The target was a secretion system C-terminal sorting domain-containing protein from the Bacteroidota/Chlorobiota group.

Target sequence: MTAEIAMEEAYRLRAYPNPVQQRATVELAVKERQEGQGRLYDVLGRRVATLHSGPLPAQELRRLRLDASATGLVSGTYFLRVTGEDFVATEQMTVVR

Starting nanobody, numbered sequentially rather than by an antibody scheme: QVQLQESGGGLVQAGGSLRLSCAASGSIFRIVQAGWYRQAPGKQRELLASIFSDGIKQYADSVKDRFTISRDNAKNTVYLQINSLKPEDTAVYYCNSEGAPGGGRIGDYWGQGTQVTVSS

Binding was never measured, and every structure and outcome described here is a computational prediction.

## Design 1: Gly104

With glycine 104 changed to lysine, the binder was predicted to bind far less avidly than the starting nanobody, which served as the first template. Gly104, in CDR3, had made no steady contact with the target, yet the variant could not be placed with confidence. The contacts did not explain the loss, and the edit was dropped.

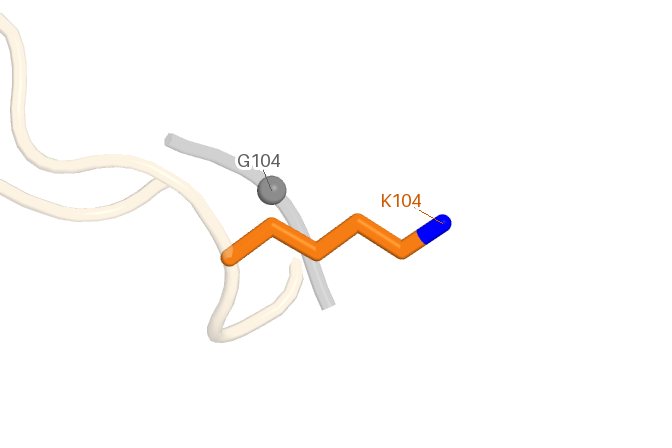
Glycine 104 to lysine, with the old residue in gray and the new in orange; target residues, blue in close-ups, are here too distant to be drawn. The close-ups each come from a single predicted structure, whose polar contacts are dashed; the text follows the consensus of the predictions, so the two can differ.

## Design 2: Asp54

Changing aspartate 54 to glutamate greatly worsened predicted binding. In CDR2, Asp54 had formed a salt bridge with target Arg81, whereas the variant had no reliable binding mode. Since the charge was conserved, the extra methylene may have misplaced the carboxylate. The aspartate stayed.

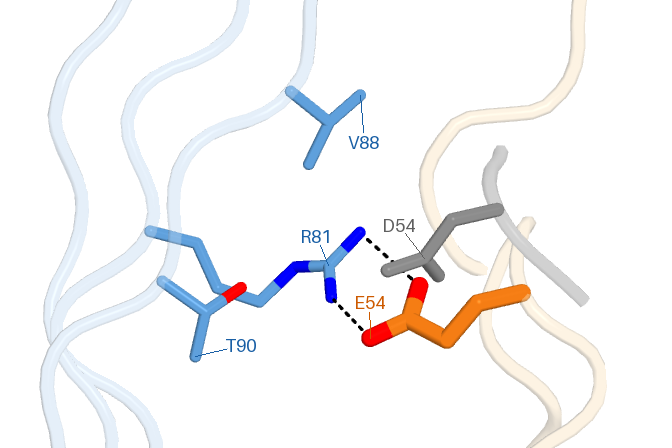
Aspartate 54 to glutamate, with target Arg81, Val88 and Thr90.

## Design 3: Val32

The prediction for valine 32 to histidine was that binding went sharply down. Val32, in CDR1, had rested against target Thr83, and no convincing complex emerged with histidine. The larger ring may have fitted poorly there, and it was not adopted.

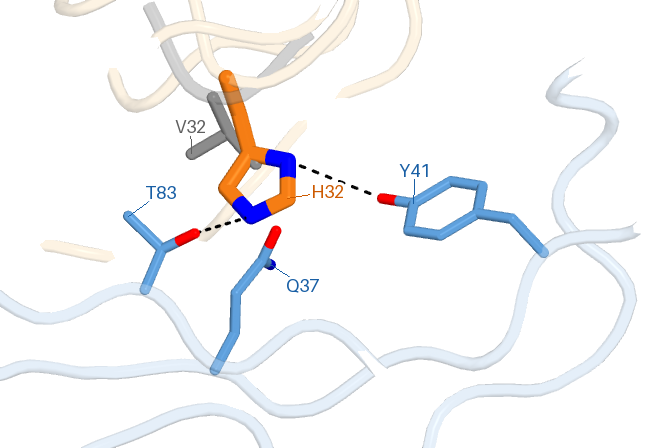
Valine 32 to histidine, with target Gln37, Tyr41 and Thr83.

## Design 4: Gln33

With glutamine 33 changed to tryptophan, the binder was expected to hold the target much more weakly. This CDR1 glutamine had hydrogen-bonded to target Arg47 and the backbone of target Gly45. The variant's placement was uncertain, plausibly because a bulky indole cannot both donate and accept hydrogen bonds as an amide does. The template kept Gln33.

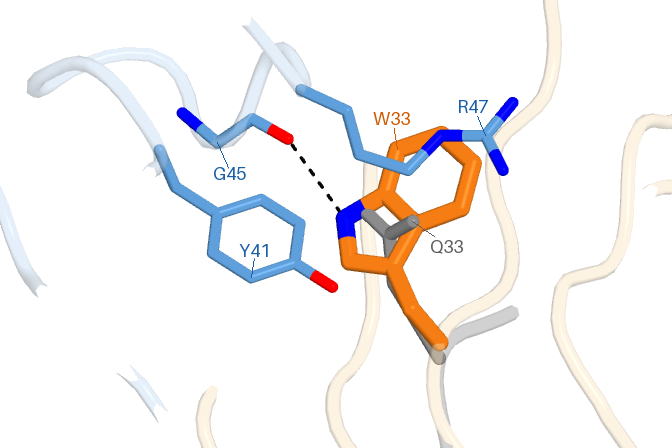
Glutamine 33 to tryptophan, with target Tyr41, Gly45 and Arg47.

## Design 5: Ser53

The edit of serine 53 to phenylalanine made modelled binding much worse. Ser53, in CDR2, had only grazed target Arg81, Thr83 and Val88. The ring may have been hard to accommodate, but there was no trustworthy complex in which to check this. The edit was discarded.

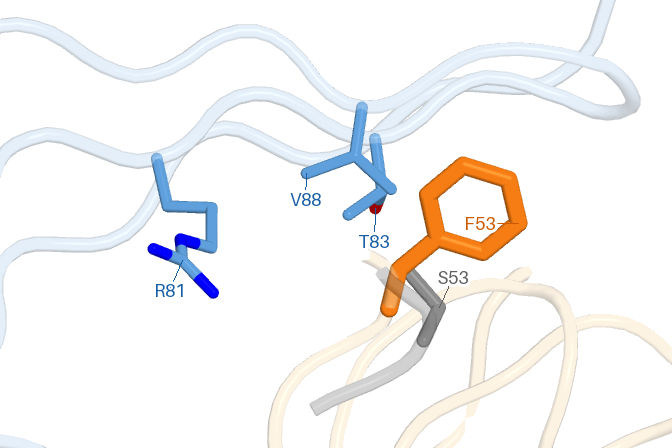
Serine 53 to phenylalanine, with target Arg81, Thr83 and Val88.

## Design 6: Pro101

For proline 101 to leucine, the computed result was a steep fall in binding. Pro101 had no steady target contact in this template, and the variant found no dependable orientation, so contacts offered no explanation. Proline restricts the backbone and may have helped to shape CDR3. It was retained.

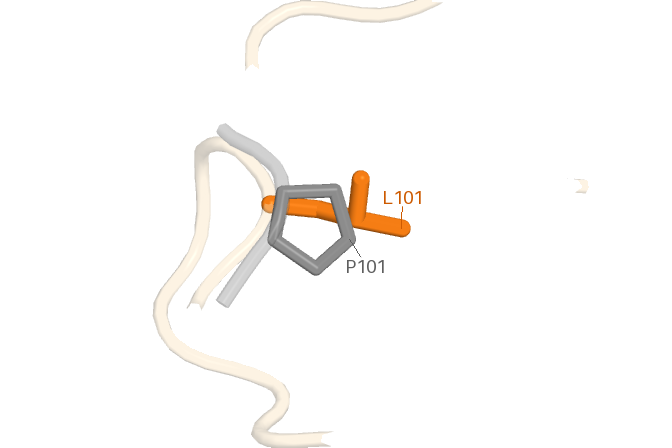
Proline 101 to leucine, with the variant laid onto the template's pose and no target residue near enough to draw.

## Design 7: Arg30

With arginine 30 changed to isoleucine, the binder was predicted to bind far less avidly. Arg30, in CDR1, had hydrogen-bonded to the backbone of target Gly84, and the variant could not be positioned reliably. Isoleucine lacks arginine's reach and side-chain donors, which may account for the loss. The template was unchanged.

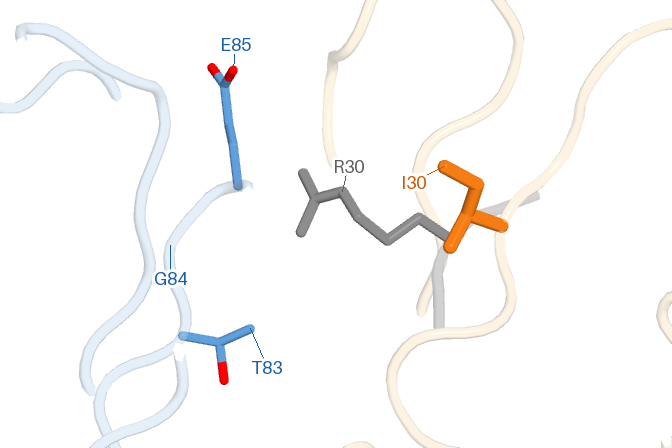
Arginine 30 to isoleucine, laid onto the template's pose, with target Thr83, Gly84 and Glu85.

## Design 8: Gln58

Changing glutamine 58 to leucine improved predicted binding. Both side chains lay against target Leu44, but leucine probably gave CDR2 a better match for this hydrophobic loop residue than the polar amide had. Elsewhere, binder Ser50 gained a hydrogen bond to the backbone of Leu44, and binder Gln33 settled against target Tyr41. Binder Glu98 gained packing against target Arg39 while losing its hydrogen bond to target Gln37. This design became the template.

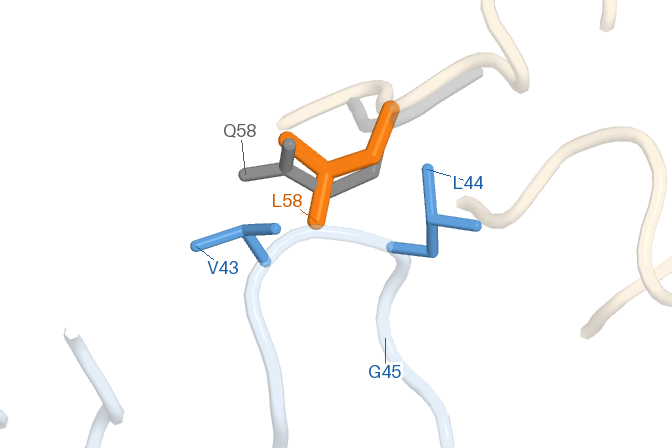
Glutamine 58 to leucine, with target Val43, Leu44 and Gly45.

## Design 9: Ser50

The prediction for serine 50 to aspartate was a large drop in binding. In place of the CDR2 serine's hydrogen bond to the backbone of target Leu44, no interaction could be assigned with confidence. A larger, charged group was probably ill suited to so close an approach to the main chain. The edit was rejected.

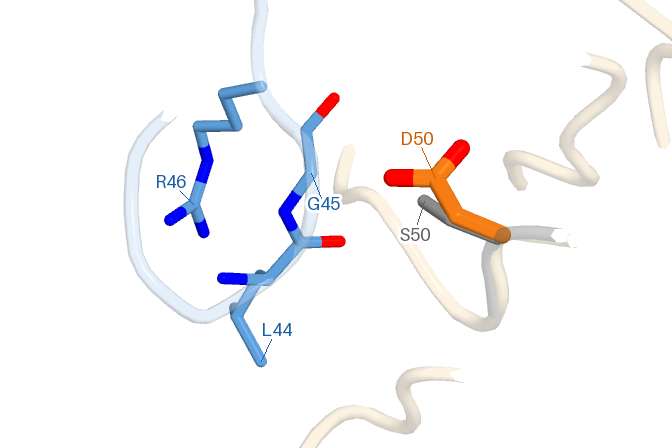
Serine 50 to aspartate, laid onto the template's pose, with target Leu44, Gly45 and Arg46.

## Design 10: Val32

With valine 32 changed to aspartate, the binder was expected to bind more avidly. Asp32 preserved valine's packing against target Thr83, added a hydrogen bond to it, and formed salt bridges with target Arg39 and Arg81. A compact acid apparently suited this basic patch as the bulkier histidine had not.

Binder Pro101 also came to lie along target Glu35, Gly36 and Gln37. The hydrogen bond from binder Asn96 to target Arg47 was lost, as was a salt bridge from binder Asp108 to target Arg39. Asp32 joined Leu58 in the template.

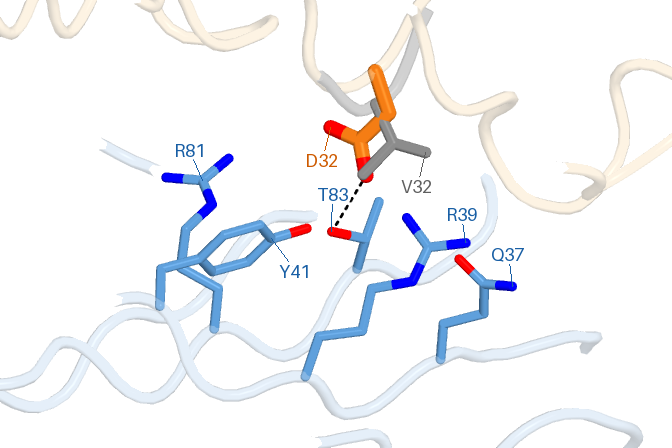
Valine 32 to aspartate, with target Gln37, Arg39, Tyr41, Arg81 and Thr83.

## Design 11: Arg105

The edit of arginine 105 to tyrosine improved modelled binding. Arg105, in CDR3, had no stable partner on the target, and Tyr105 only brushed target Gln37 and Arg39. Binder Glu98 gained packing against target Tyr41, while binder Asp32 lost its salt bridge to target Arg81 and its hydrogen bond to target Thr83. These contacts did not clearly explain the gain, although removing a positive charge near an arginine-rich surface may have helped. Tyr105 was carried into the template.

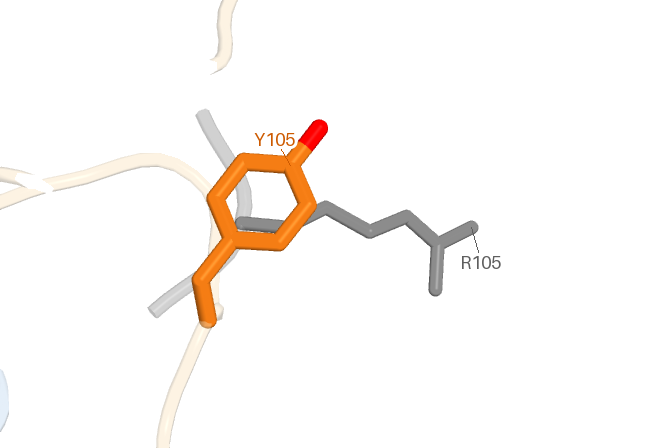
Arginine 105 to tyrosine, with the old binder laid onto the new pose and no target residue near enough to draw.

## Design 12: Gly102

For glycine 102 to arginine, computed binding went down. The CDR3 glycine had made only marginal contact with target Glu35. Arginine formed salt bridges with target Glu85 and Asp86 and a hydrogen bond to the Glu85 backbone, and binder Asp32 regained its hydrogen bond to target Thr83. The added contacts left the decline unexplained; the loop may have needed glycine's conformational freedom. Gly102 stayed.

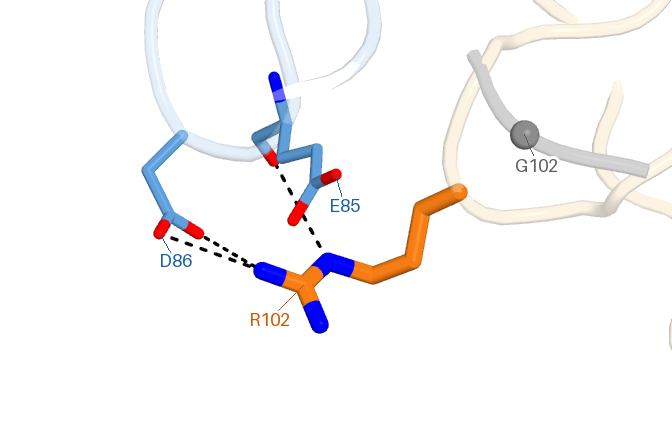
Glycine 102 to arginine, with the old binder laid onto the new pose, beside target Glu85 and Asp86.

## Design 13: Ser50

With serine 50 changed to leucine, the binder was predicted to bind much less tightly. Ser50 had hydrogen-bonded to the backbone of target Leu44 and nestled against target Gly45, whereas the variant yielded no credible complex. Together with the aspartate result, this suggested that the site called for a small hydroxyl side chain. Serine was kept.

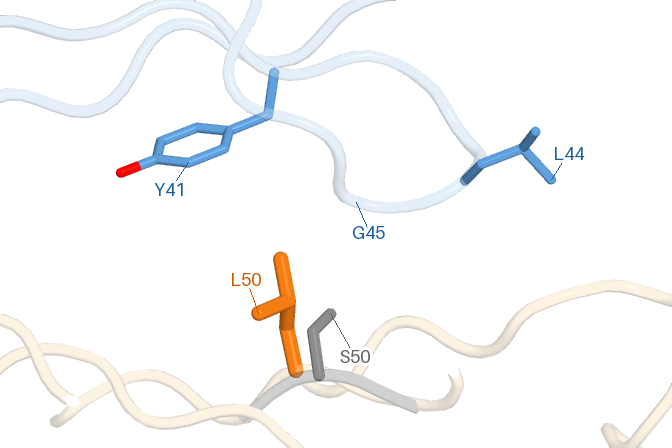
Serine 50 to leucine, with target Tyr41, Leu44 and Gly45.

## Design 14: Ser53

Changing serine 53 to phenylalanine, now in the updated template, worsened predicted binding. Where serine had skimmed target Arg81 and Val88, the ring pressed against target Thr83 and Val88, and binder Asp32 recovered its packing and hydrogen bond with Thr83. These gains did not account for the outcome, but phenylalanine had now been disfavored in two backgrounds. It was again set aside.

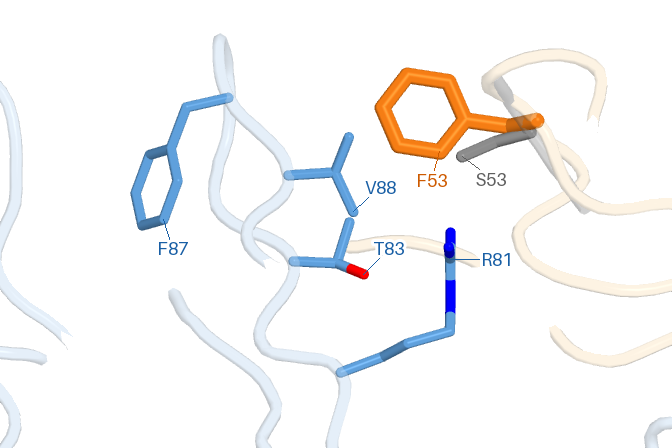
Serine 53 to phenylalanine, with target Arg81, Thr83, Phe87 and Val88.

## Design 15: Leu58

The prediction for leucine 58 to isoleucine was that binding fell. Isoleucine maintained the contact with target Leu44 and also reached target Val43. Because leucine had outperformed both glutamine and its own β-branched isomer, shape probably mattered here as well as hydrophobicity. Leu58 remained.

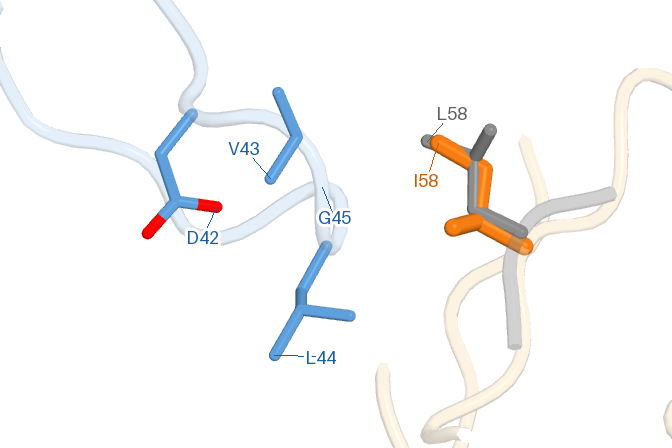
Leucine 58 to isoleucine, with target Asp42, Val43, Leu44 and Gly45.

## Design 16: Pro101

With proline 101 changed to serine, the binder was expected to bind far less avidly. In this template Pro101 lay against target Glu35, Gly36, Gln37, Thr83 and Gly84, whereas serine made no lasting contact. Binder Gly99 lost its backbone hydrogen bond to target Gln37, and binder Glu98 its packing against target Tyr41, suggesting that proline organized the neighboring loop. The edit was dropped.

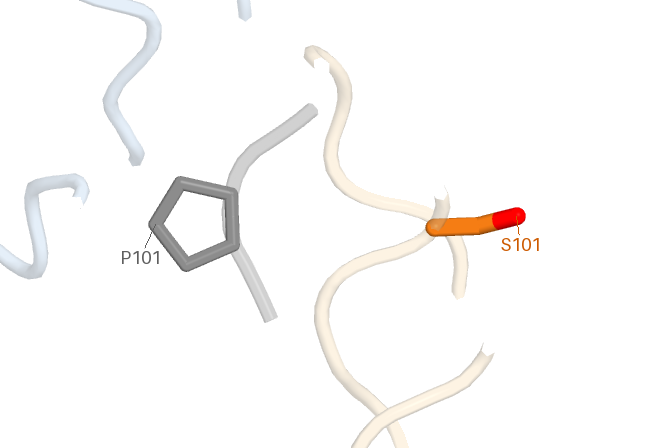
Proline 101 to serine, with the old binder laid onto the new pose and no target residue near enough to draw.

## Design 17: Pro101

The edit of proline 101 to threonine greatly worsened modelled binding. Threonine sustained none of proline's contacts, and the backbone hydrogen bond from binder Gly99 to target Gln37 again disappeared. The poor showing of leucine, serine and threonine alike pointed to the rigid ring as the likely requirement. Proline was retained.

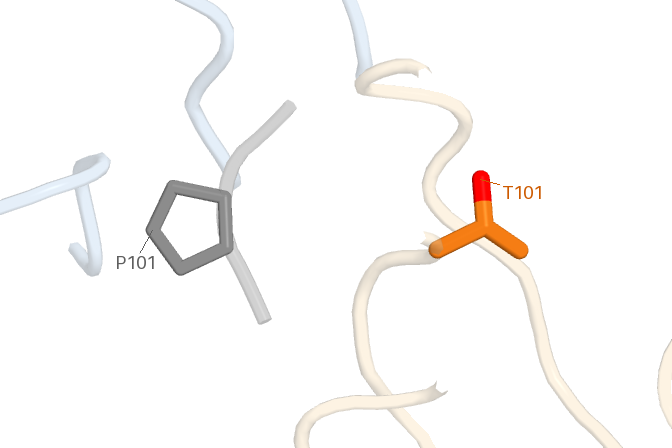
Proline 101 to threonine, with the old binder laid onto the new pose and no target residue within drawing range.

## The final design

The best design was design 11, which combined glutamine 58 to leucine, valine 32 to aspartate and arginine 105 to tyrosine. It was predicted to bind far better than the starting nanobody, although its interface was modelled with only moderate confidence.

Final sequence: QVQLQESGGGLVQAGGSLRLSCAASGSIFRIDQAGWYRQAPGKQRELLASIFSDGIKLYADSVKDRFTISRDNAKNTVYLQINSLKPEDTAVYYCNSEGAPGGGYIGDYWGQGTQVTVSS

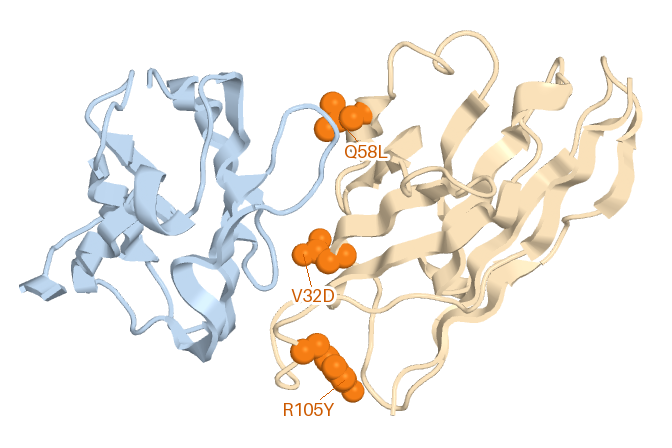
The final complex, with the target in pale blue, the binder in pale orange and the side chains that differ from the start as orange spheres.

## What the target wanted from a binder

The predictions favored acidic side chains facing the target's arginines: binder Asp54 against Arg81, Glu98 against Arg39 and Arg47, and Asp108 against Arg47. Around target Tyr41 and the loop from Leu44 to Arg46, they favored hydrophobic packing by binder Leu47, Phe52 and Leu58, with the small Ser50 and the amide of Gln33 hydrogen-bonding to the target backbone. In CDR3, proline at 101 covered the target strand from Glu35 to Gln37 and appeared to support the backbone hydrogen bond of binder Gly99. Aspartate at binder position 32 and tyrosine at 105 were also preferred, though neither was among the final design's main contacts.

The predictions argued against bulkier residues at binder positions 32, 33, 50 and 53, a longer acid at 54, isoleucine at 30 or 58, basic residues in place of Gly102 or Gly104, and replacing Pro101. They favored side chains of suitable size, shape and charge over those that merely added contacts.